Client: The target is hemin binding protein from Legionella.
Target sequence: MTAKIISAALLFSLSQISFSAPEKPNNCPTVAALQGVGINFMHKDGDIWYGSVASVNFDTNETWSLVIGEFKAKHEKDAQAKANEALSSLTLTQGPLPFNMNGKDSWVCLYKDQSGHLASAVTPSMDVASLAKQIRF
Starting binder sequence: NEEEEEKKKKIRKMAIKLAKQLLKNIRKERGESDDDEELSADDYELFLDLVFIISIILLVFFN

Predicted complex (target, then binder):
Amino acid sequence: MTAKIISAALLFSLSQISFSAPEKPNNCPTVAALQGVGINFMHKDGDIWYGSVASVNFDTNETWSLVIGEFKAKHEKDAQAKANEALSSLTLTQGPLPFNMNGKDSWVCLYKDQSGHLASAVTPSMDVASLAKQIRF
Amino acid sequence: NEEEEEKKKKIRKMAIKLAKQLLKNIRKERGESDDDEELSADDYELFLDLVFIISIILLVFFN
């Protein structure tokens, strides 16, 4: 009885010590890999739209979420076309960079197109349900 | 409505905080000192870009 209790407490203590940050990616996703996947979702806020990809490895060993914006449009079809156009001329500008959000360590890559639209890939990928519990506004 | 406007204010404040942290990390990786030096025009523009893209991340994934 006592040996099991001590062993359980020791295992619990060891698991509490093992707070691993994700390892730094060797590379950001290439622009070609971003283009090969495309923008999966468009999000509307008034006349402004943002594009996203929820969870994709691209050409890396990590799983990324991607955002791109912002685009002014009345209709989703037009916003999607603008997002695709921005995607076609992205260049990597920074990354991978350490990024901590509400105590969760991550890595970000930053991209910019010819017109100044911005994109970012973030690893680990963002789980909307889990992140909503951790980030309360 | 007021609830949505207050949420956007919180997103903007969080984005600024995270952008400052990220810019500090970028400057550190470039081998720059931790001294409080004036930001270059390029670093200021980078800061604004960071605030913007982090705002998008929060809006899209943390809504």
């Amino acid at each position: 009885m006592t040996a099991k209790i001590i062993s359980a407490a020791l295992l619990f203590s060891l698991s509490q010590i093992s707070f691993s940050a994700p390892e730094k990616p060797n590379n950001c996703p290439t622009v070609a890999a971003l283009q090969g996947v495309g923008i999966n979702f468009m999000h509307k806020d008034g006349d402004i739209w943002y594009g996203s990809v929820a969870s994709v490895n691209f050409d890396t060993n990590e799983t990324w979420s991607l955002v791109i914006g912002e685009f002014k449009a009345k209709h989703e079809k037009d916003a999607q076309a603008k997002a695709n156009e921005a995607l076609s001329s992205l260049t990597l500008t920074q990354g991978p960079l350490p990024f901590n959000m509400n105590g969760k360590d991550s890595w970000v890559c930053l991209y910019k197109d010819q017109s100044g639209h911005l994109a970012s890939a973030v690893t680990p990928s963002m789980d909307v349900a889990s992140l909503a519990k951790q980030i309360r506004f | 409505n007021e609830e949505e406007e207050e949420k956007k204010k919180k997103i903007r404040k969080m984005a600024i905080k995270l952008a400052k942290q990220l810019l500090k990390n970028i400057r550190k990786e470039r081998g720059e000192s931790d001294d409080d030096e004036e930001l270059s025009a390029d670093d200021y523009e980078l800061f604004l870009d960071l605030v913007f893209i982090i705002s998008i991340i929060l809006l899209v994934f943390f809504n």
Every structure and every outcome we discuss here is a computer prediction, not a laboratory measurement. The first variant has F to I at position 62, in the binder's C-terminal loop. What does it do?

Consultant: Predicted affinity hardly moves, so the starting design remains the best design so far. The binder's F62 sits among the target's M101, M126, L131, I135 and F137. The smaller I62 keeps only L131 and I135. Losing those contacts costs little in the prediction, perhaps because this end of the chain adds little to binding.

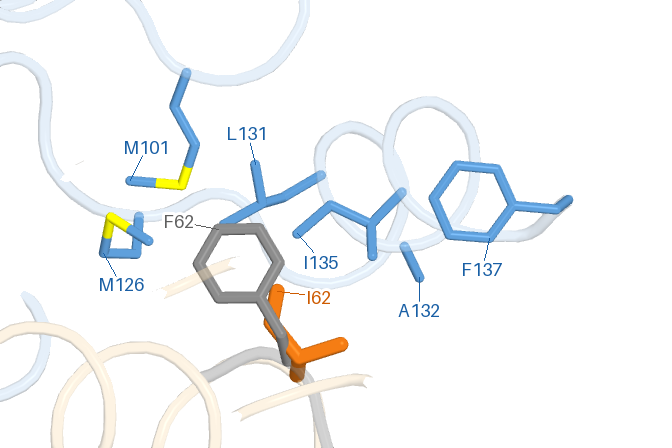
Close-up of F to I at position 62, with the old side chain in gray, the new one in orange and the target's M101, M126, L131, A132, I135 and F137 in blue. These views use one predicted model apiece and draw its polar contacts as dashes; some don't hold up in repeat predictions, and the text doesn't count them.

Client: Next, two replacements on helix 1 of the binder: L to A at position 18 and N to V at position 25.

Consultant: Together they are predicted to weaken binding, and neither is kept. L18 rests against the target's F99 and M101, while alanine is so short that only a faint contact with them remains. N25 starts out just grazing the target's P98, and V25 settles against it more firmly. The likelier cost is the lost leucine bulk, but the pair is tested together, so the blame can't be assigned.

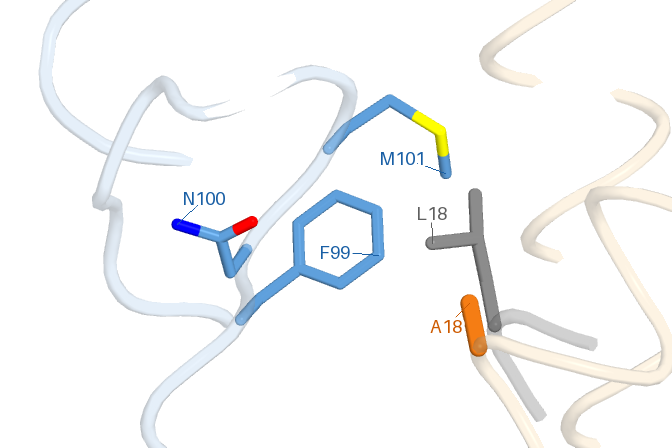
Close-up of L to A at position 18, with the target's F99, N100 and M101.

Client: What about K to R at position 7, near the start of helix 1?

Consultant: This one is neutral: the variant is predicted to bind about as well as the best design so far, which stays unchanged. K7 has only a marginal contact with the target's F137, and R7 has no lasting contact at all. Both side chains are positively charged, so little changes chemically.

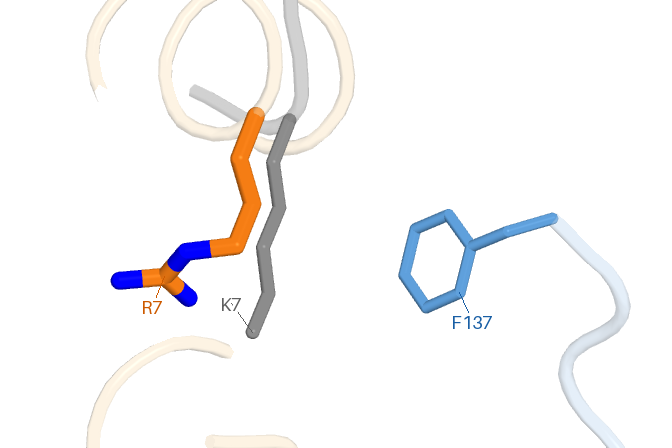
Close-up of K to R at position 7, with the target's F137.

Client: And V to I at position 60, near the end of helix 2?

Consultant: No real change in predicted affinity, and V60 stays. Both side chains touch the target's H43, Y50 and V67. Around them the contacts reshuffle: the binder's I26 gains P98, I57 gains F99 and L58 gains I135, while F61 gives up S65 and V67. Gains and losses may simply cancel.

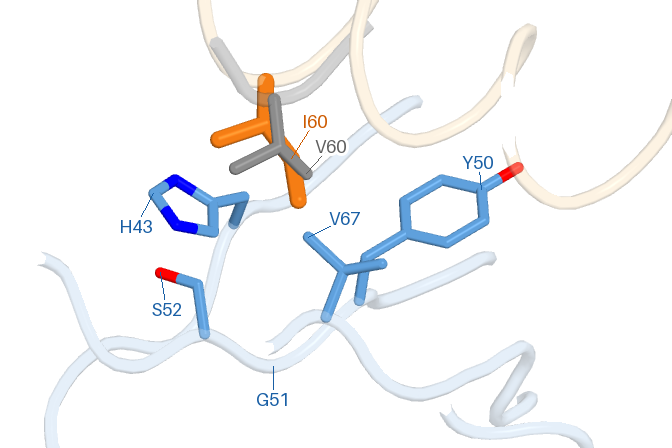
Close-up of V to I at position 60, with the target's H43, Y50, G51, S52 and V67.

Client: Back to position 7, this time K to I.

Consultant: Again the prediction is level with the best design so far, and K7 is retained. I7 is apolar and does rest against the target's F137, which lysine scarcely reaches. Since neither losing that contact with arginine nor firming it up with isoleucine matters, position 7 probably contributes little.

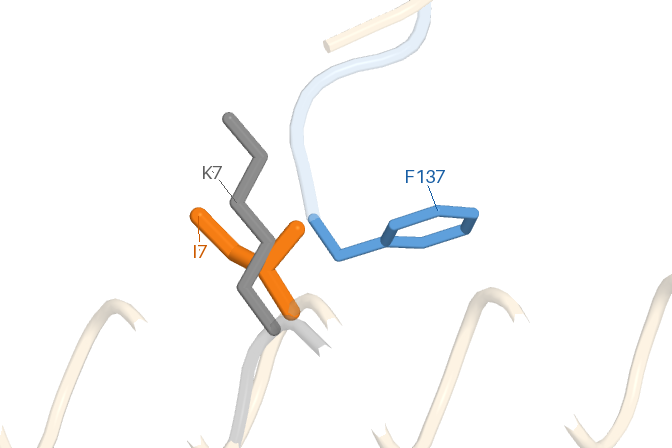
Close-up of K to I at position 7, with the target's F137.

Client: Now L to F at position 59, on helix 2.

Consultant: This variant is a better predicted binder, and it becomes the best design so far, so F59 is carried forward. L59 contacts the target's Y50. F59 keeps that contact and adds D45. The larger aromatic ring probably helps by covering more of the target's surface here.

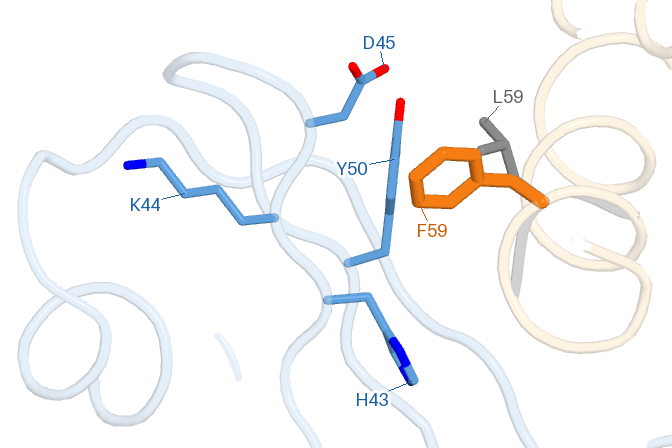
Close-up of L to F at position 59, with the target's H43, K44, D45 and Y50.

Client: On top of F59, two replacements toward the end of helix 1: I to A at position 26 and E to Q at position 29.

Consultant: Predicted affinity rises, and both are carried forward. A26 still touches the target's L97, as I26 did. E29 has only slight contact with the target's K24 and L97, whereas Q29 hydrogen-bonds to the backbone of P96 and lies against L97. On helix 2, L46 gains Q94, and contact with L110 passes from L50 to I53. The new hydrogen bond is a plausible contributor, but the two replacements share the credit.

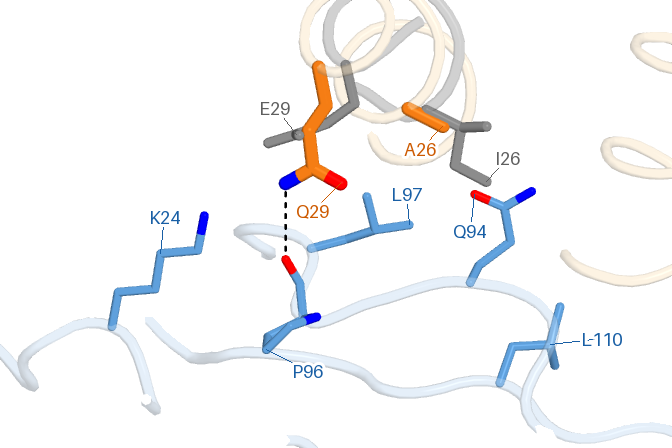
Close-up of I to A at position 26 and E to Q at position 29, with the target's K24, Q94, P96, L97 and L110.

Client: V to I at position 60 comes up again, now in a design with F59, A26 and Q29.

Consultant: Here it is predicted to weaken binding severely, so V60 stays. That is a sharp contrast with the neutral result in the starting design. I60 keeps the target's H43 and V67 and even adds Y50 and S52, so the contacts don't explain the drop. What it does show is that the effect of a replacement can depend on the design around it.

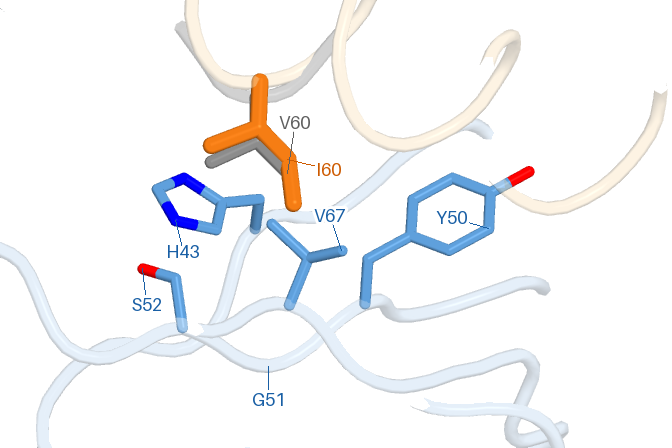
Close-up of V to I at position 60 in the updated design, with the target's H43, Y50, G51, S52 and V67.

Client: Then a pair across both helices: Q to F at position 21 and F to Y at position 52.

Consultant: It is a far poorer predicted binder, and both are dropped. Q21 hydrogen-bonds to the backbone of the target's N100, and F52 sits against G69, E70 and L118. With the pair in place, the prediction no longer settles on a reliable arrangement of the two proteins, so there are no new contacts to compare. Phenylalanine can't replace glutamine's side-chain hydrogen bond, which may matter, but neither replacement is tested alone.

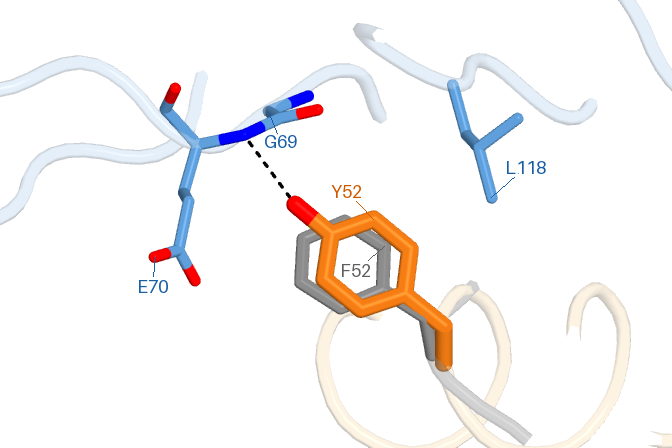
Close-up of F to Y at position 52, with the target's G69, E70 and L118.

Client: Position 62 again, with F to L.

Consultant: Predicted affinity falls, and F62 is kept. In the current design F62 touches the target's M101, M126, L131, A132, I135 and F137, and L62 holds on to L131 alone. Lost contact fits the result, yet isoleucine also gave up contacts here without a predicted penalty, so that can't be the whole story.

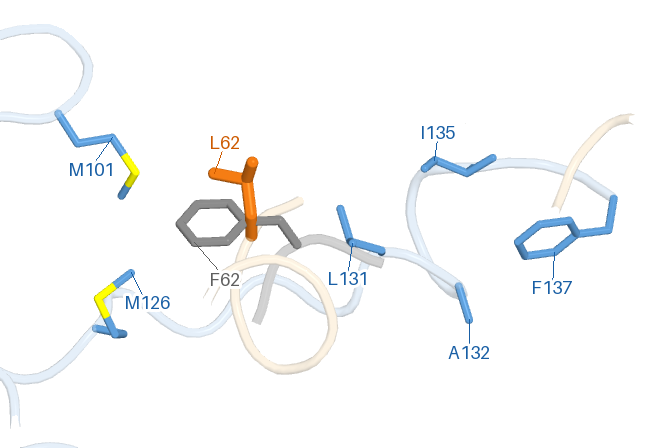
Close-up of F to L at position 62, with the target's M101, M126, L131, A132, I135 and F137.

Client: F to Y at position 59, the residue that came in earlier?

Consultant: The two are predicted to be about equal, and F59 remains in the best design so far. Y59 still contacts the target's D45 and Y50, and it adds a hydrogen bond to the backbone of K44. That extra bond brings no predicted gain. Both residues are aromatic, which may be what counts most here.

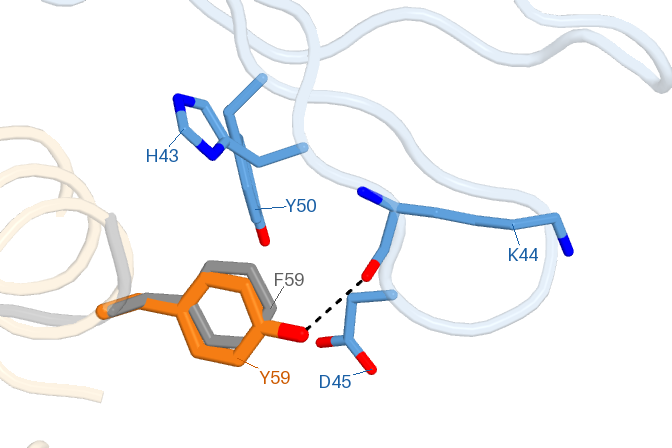
Close-up of F to Y at position 59, with the target's H43, K44, D45 and Y50.

Client: Next door but one, F to I at position 61.

Consultant: It is a poorer predicted binder, so F61 stays. F61 reaches the target's S65, V67 and M126. I61 keeps M126 and picks up L131 but loses S65 and V67. Nearby, M14 gains F137 while F62 loses L131. Isoleucine is smaller and has no ring, so it probably fills this site less well.

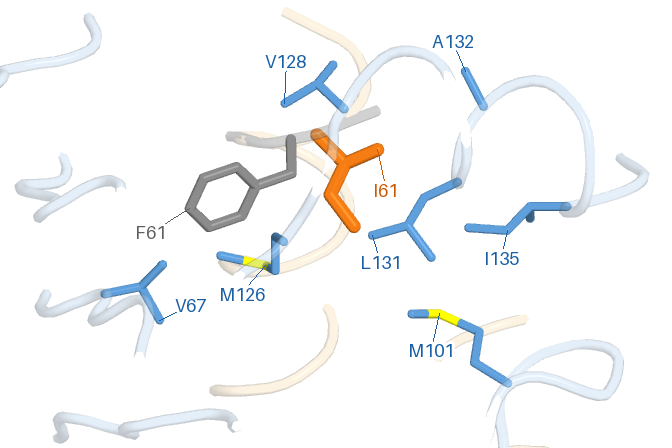
Close-up of F to I at position 61, with the target's V67, M101, M126, V128, L131, A132 and I135.

Client: N to G at position 25, on helix 1?

Consultant: This is predicted to weaken binding, and N25 is kept. In the best design so far, N25 hydrogen-bonds to the backbone of the target's P98 and rests against it. Glycine has no side chain to do either. Q21 also loses its contacts with N100, including the hydrogen bond to its backbone, while L50 gains L110. The missing hydrogen bonds are a likely cause.

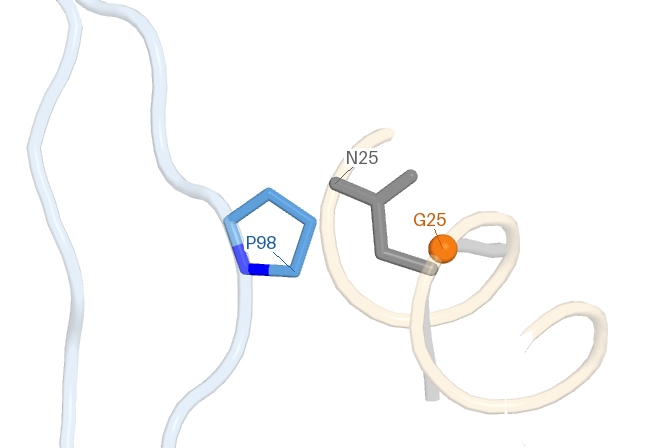
Close-up of N to G at position 25, with the target's P98.

Client: A to Q at position 26, where alanine replaced isoleucine earlier.

Consultant: Predicted affinity falls steeply, and A26 stays. A26 sits against the target's L97, but Q26 has only a weak contact with it. The hydrogen bonds from Q21 to N100 and from N25 to P98 disappear too, though L58 gains L131. A longer, polar side chain is probably a poor match for apolar L97.

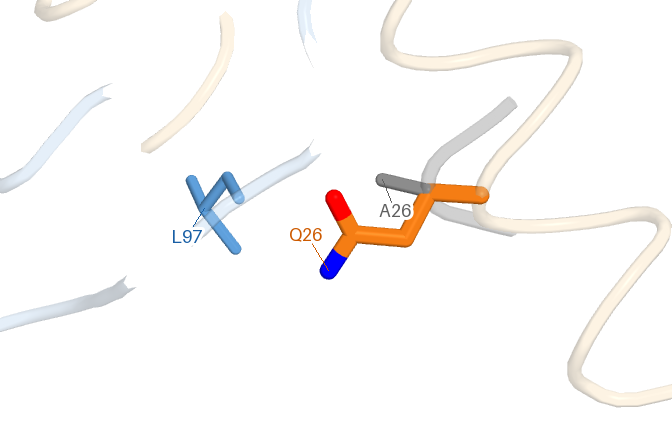
Close-up of A to Q at position 26, with the old binder laid onto the new model and the target's L97 shown.

Client: One more at position 62: F to V.

Consultant: Little separates this variant from the best design so far, which keeps F62. V62 touches only the target's F137, having lost M101, M126, L131, A132 and I135. Valine and isoleucine are both predicted to be tolerated here and leucine is not, a pattern the contacts don't explain.

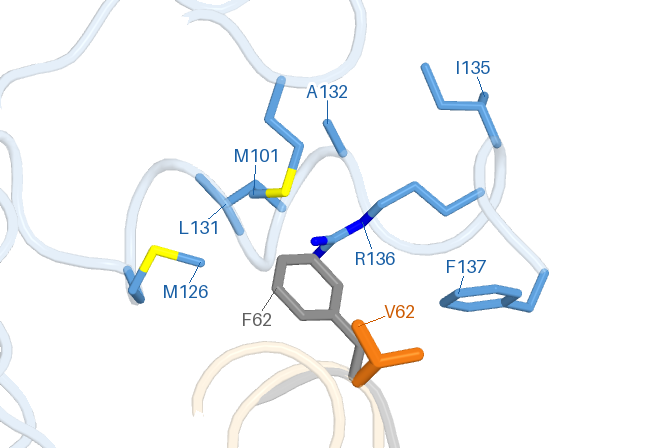
Close-up of F to V at position 62, with the target's M101, M126, L131, A132, I135, R136 and F137.

Client: Now a helix 1 pair: K to H at position 10 and L to E at position 22.

Consultant: The pair is predicted to weaken binding greatly, and neither is kept. H10 still rests against the target's F137, as K10 did. L22 touches L97 and F99, while E22 keeps only F99. L18 also loses F99, and Q21 loses N100. A negative charge among apolar target residues is the likelier problem, but no variant separates the two.

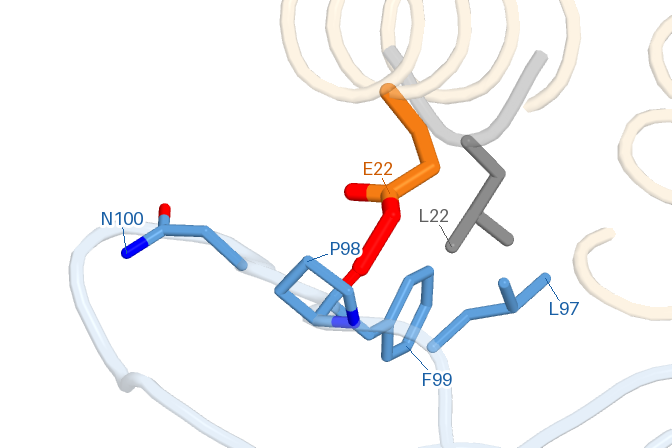
Close-up of L to E at position 22, with the target's L97, P98, F99 and N100.

Client: I to N at position 56, in the middle of helix 2?

Consultant: It is a much poorer predicted binder, and I56 stays. I56 lies against the target's Y50, V67 and G69, and N56 keeps only Y50. Neighbors I53 and I57 lose V67 as well, and I53 loses A119, although V60 gains Y50. A polar amide is probably a bad fit for this largely apolar patch.

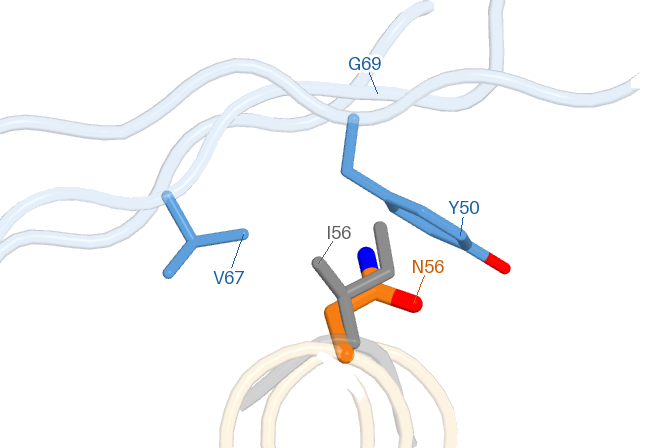
Close-up of I to N at position 56, with the target's Y50, V67 and G69.

Client: K to P at position 17, on helix 1.

Consultant: This variant is a better predicted binder, and P17 is carried forward. Neither K17 nor P17 makes a lasting contact with the target. The one recorded gain is elsewhere, where L22 now reaches V108, and that hardly accounts for the result. Proline usually disfavors the middle of a helix, so this is no general recipe.

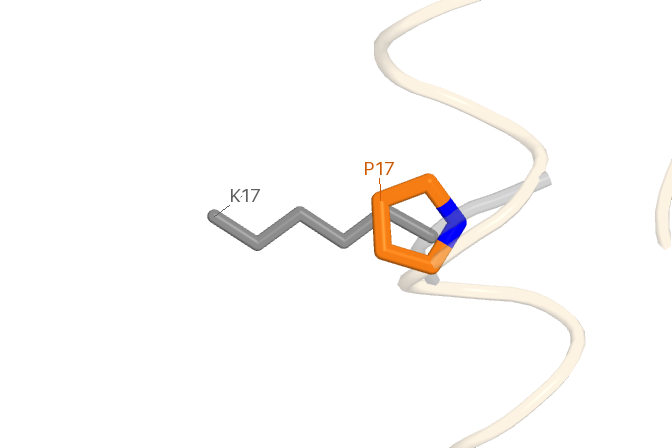
Close-up of K to P at position 17, where no target residue is close enough to be drawn.

Client: And D to E at position 49, on helix 2?

Consultant: Predicted affinity is essentially unchanged, and D49 is retained. Both residues form a salt bridge with the target's K112 and touch L118. Contact with L110 shifts from I53 to L50. The matching negative charge probably explains why they are interchangeable.

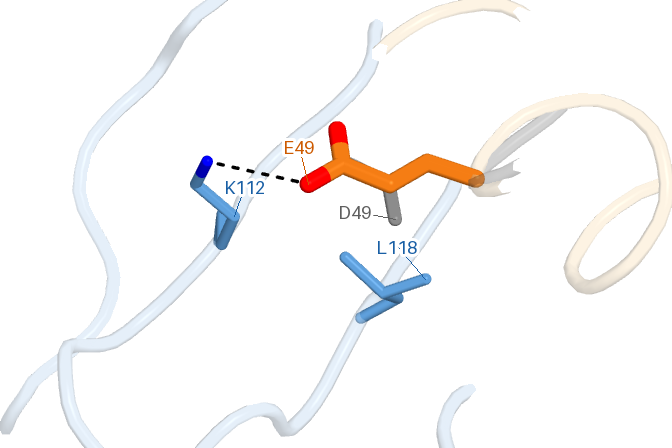
Close-up of D to E at position 49, with the target's K112 and L118.

Client: Which design stands as the overall best?

Consultant: The one carrying P17, A26, Q29 and F59, which is predicted to bind far more strongly than the starting design.
Final binder sequence: NEEEEEKKKKIRKMAIPLAKQLLKNARKQRGESDDDEELSADDYELFLDLVFIISIILFVFFN

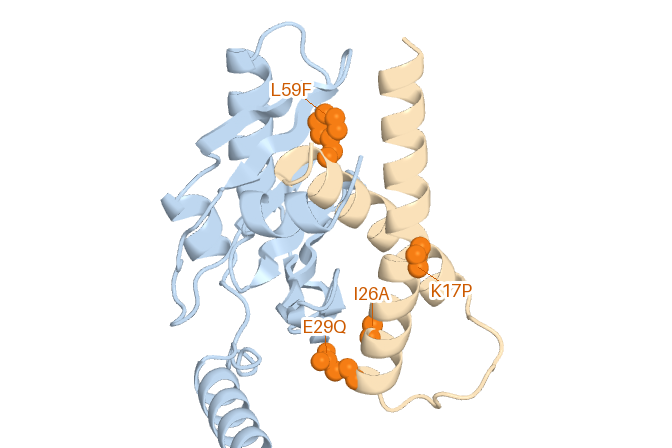
The whole final complex, with the target in pale blue, the binder in pale orange and the side chains that differ from the start as orange spheres.

Client: So what does this target want from a binder?

Consultant: The predictions favor two helices with different jobs. Helix 1 lies along the target's stretch from P96 to M101. There they favor apolar L18 and L22, small A26, and the polar side chains of Q21, N25 and Q29, which hydrogen-bond to the target's backbone. Glycine at 25 and glutamine at 26 are both predicted to hurt. The warnings against shortening L18, charging L22 or replacing Q21 are weaker, because each comes from a paired variant.

Helix 2 supplies most of the apolar surface. I53, I56, I57, V60 and F61 gather around the target's V67, and F52 and I53 meet L118. The predictions favor keeping 56 apolar and 61 as phenylalanine, and an aromatic residue at 59, where F and Y do equally well. At 49, either acid can pair with the target's K112. Valine is the safer choice at 60, since isoleucine is neutral in one design and harmful in another.

Positions 7 and 62 look more forgiving, though leucine at 62 is predicted to cost affinity. The gain from P17 remains unexplained, so it is best treated as specific to this design. Above all, the predictions advise against putting polar or charged side chains against the target's apolar patches unless they have a clear partner.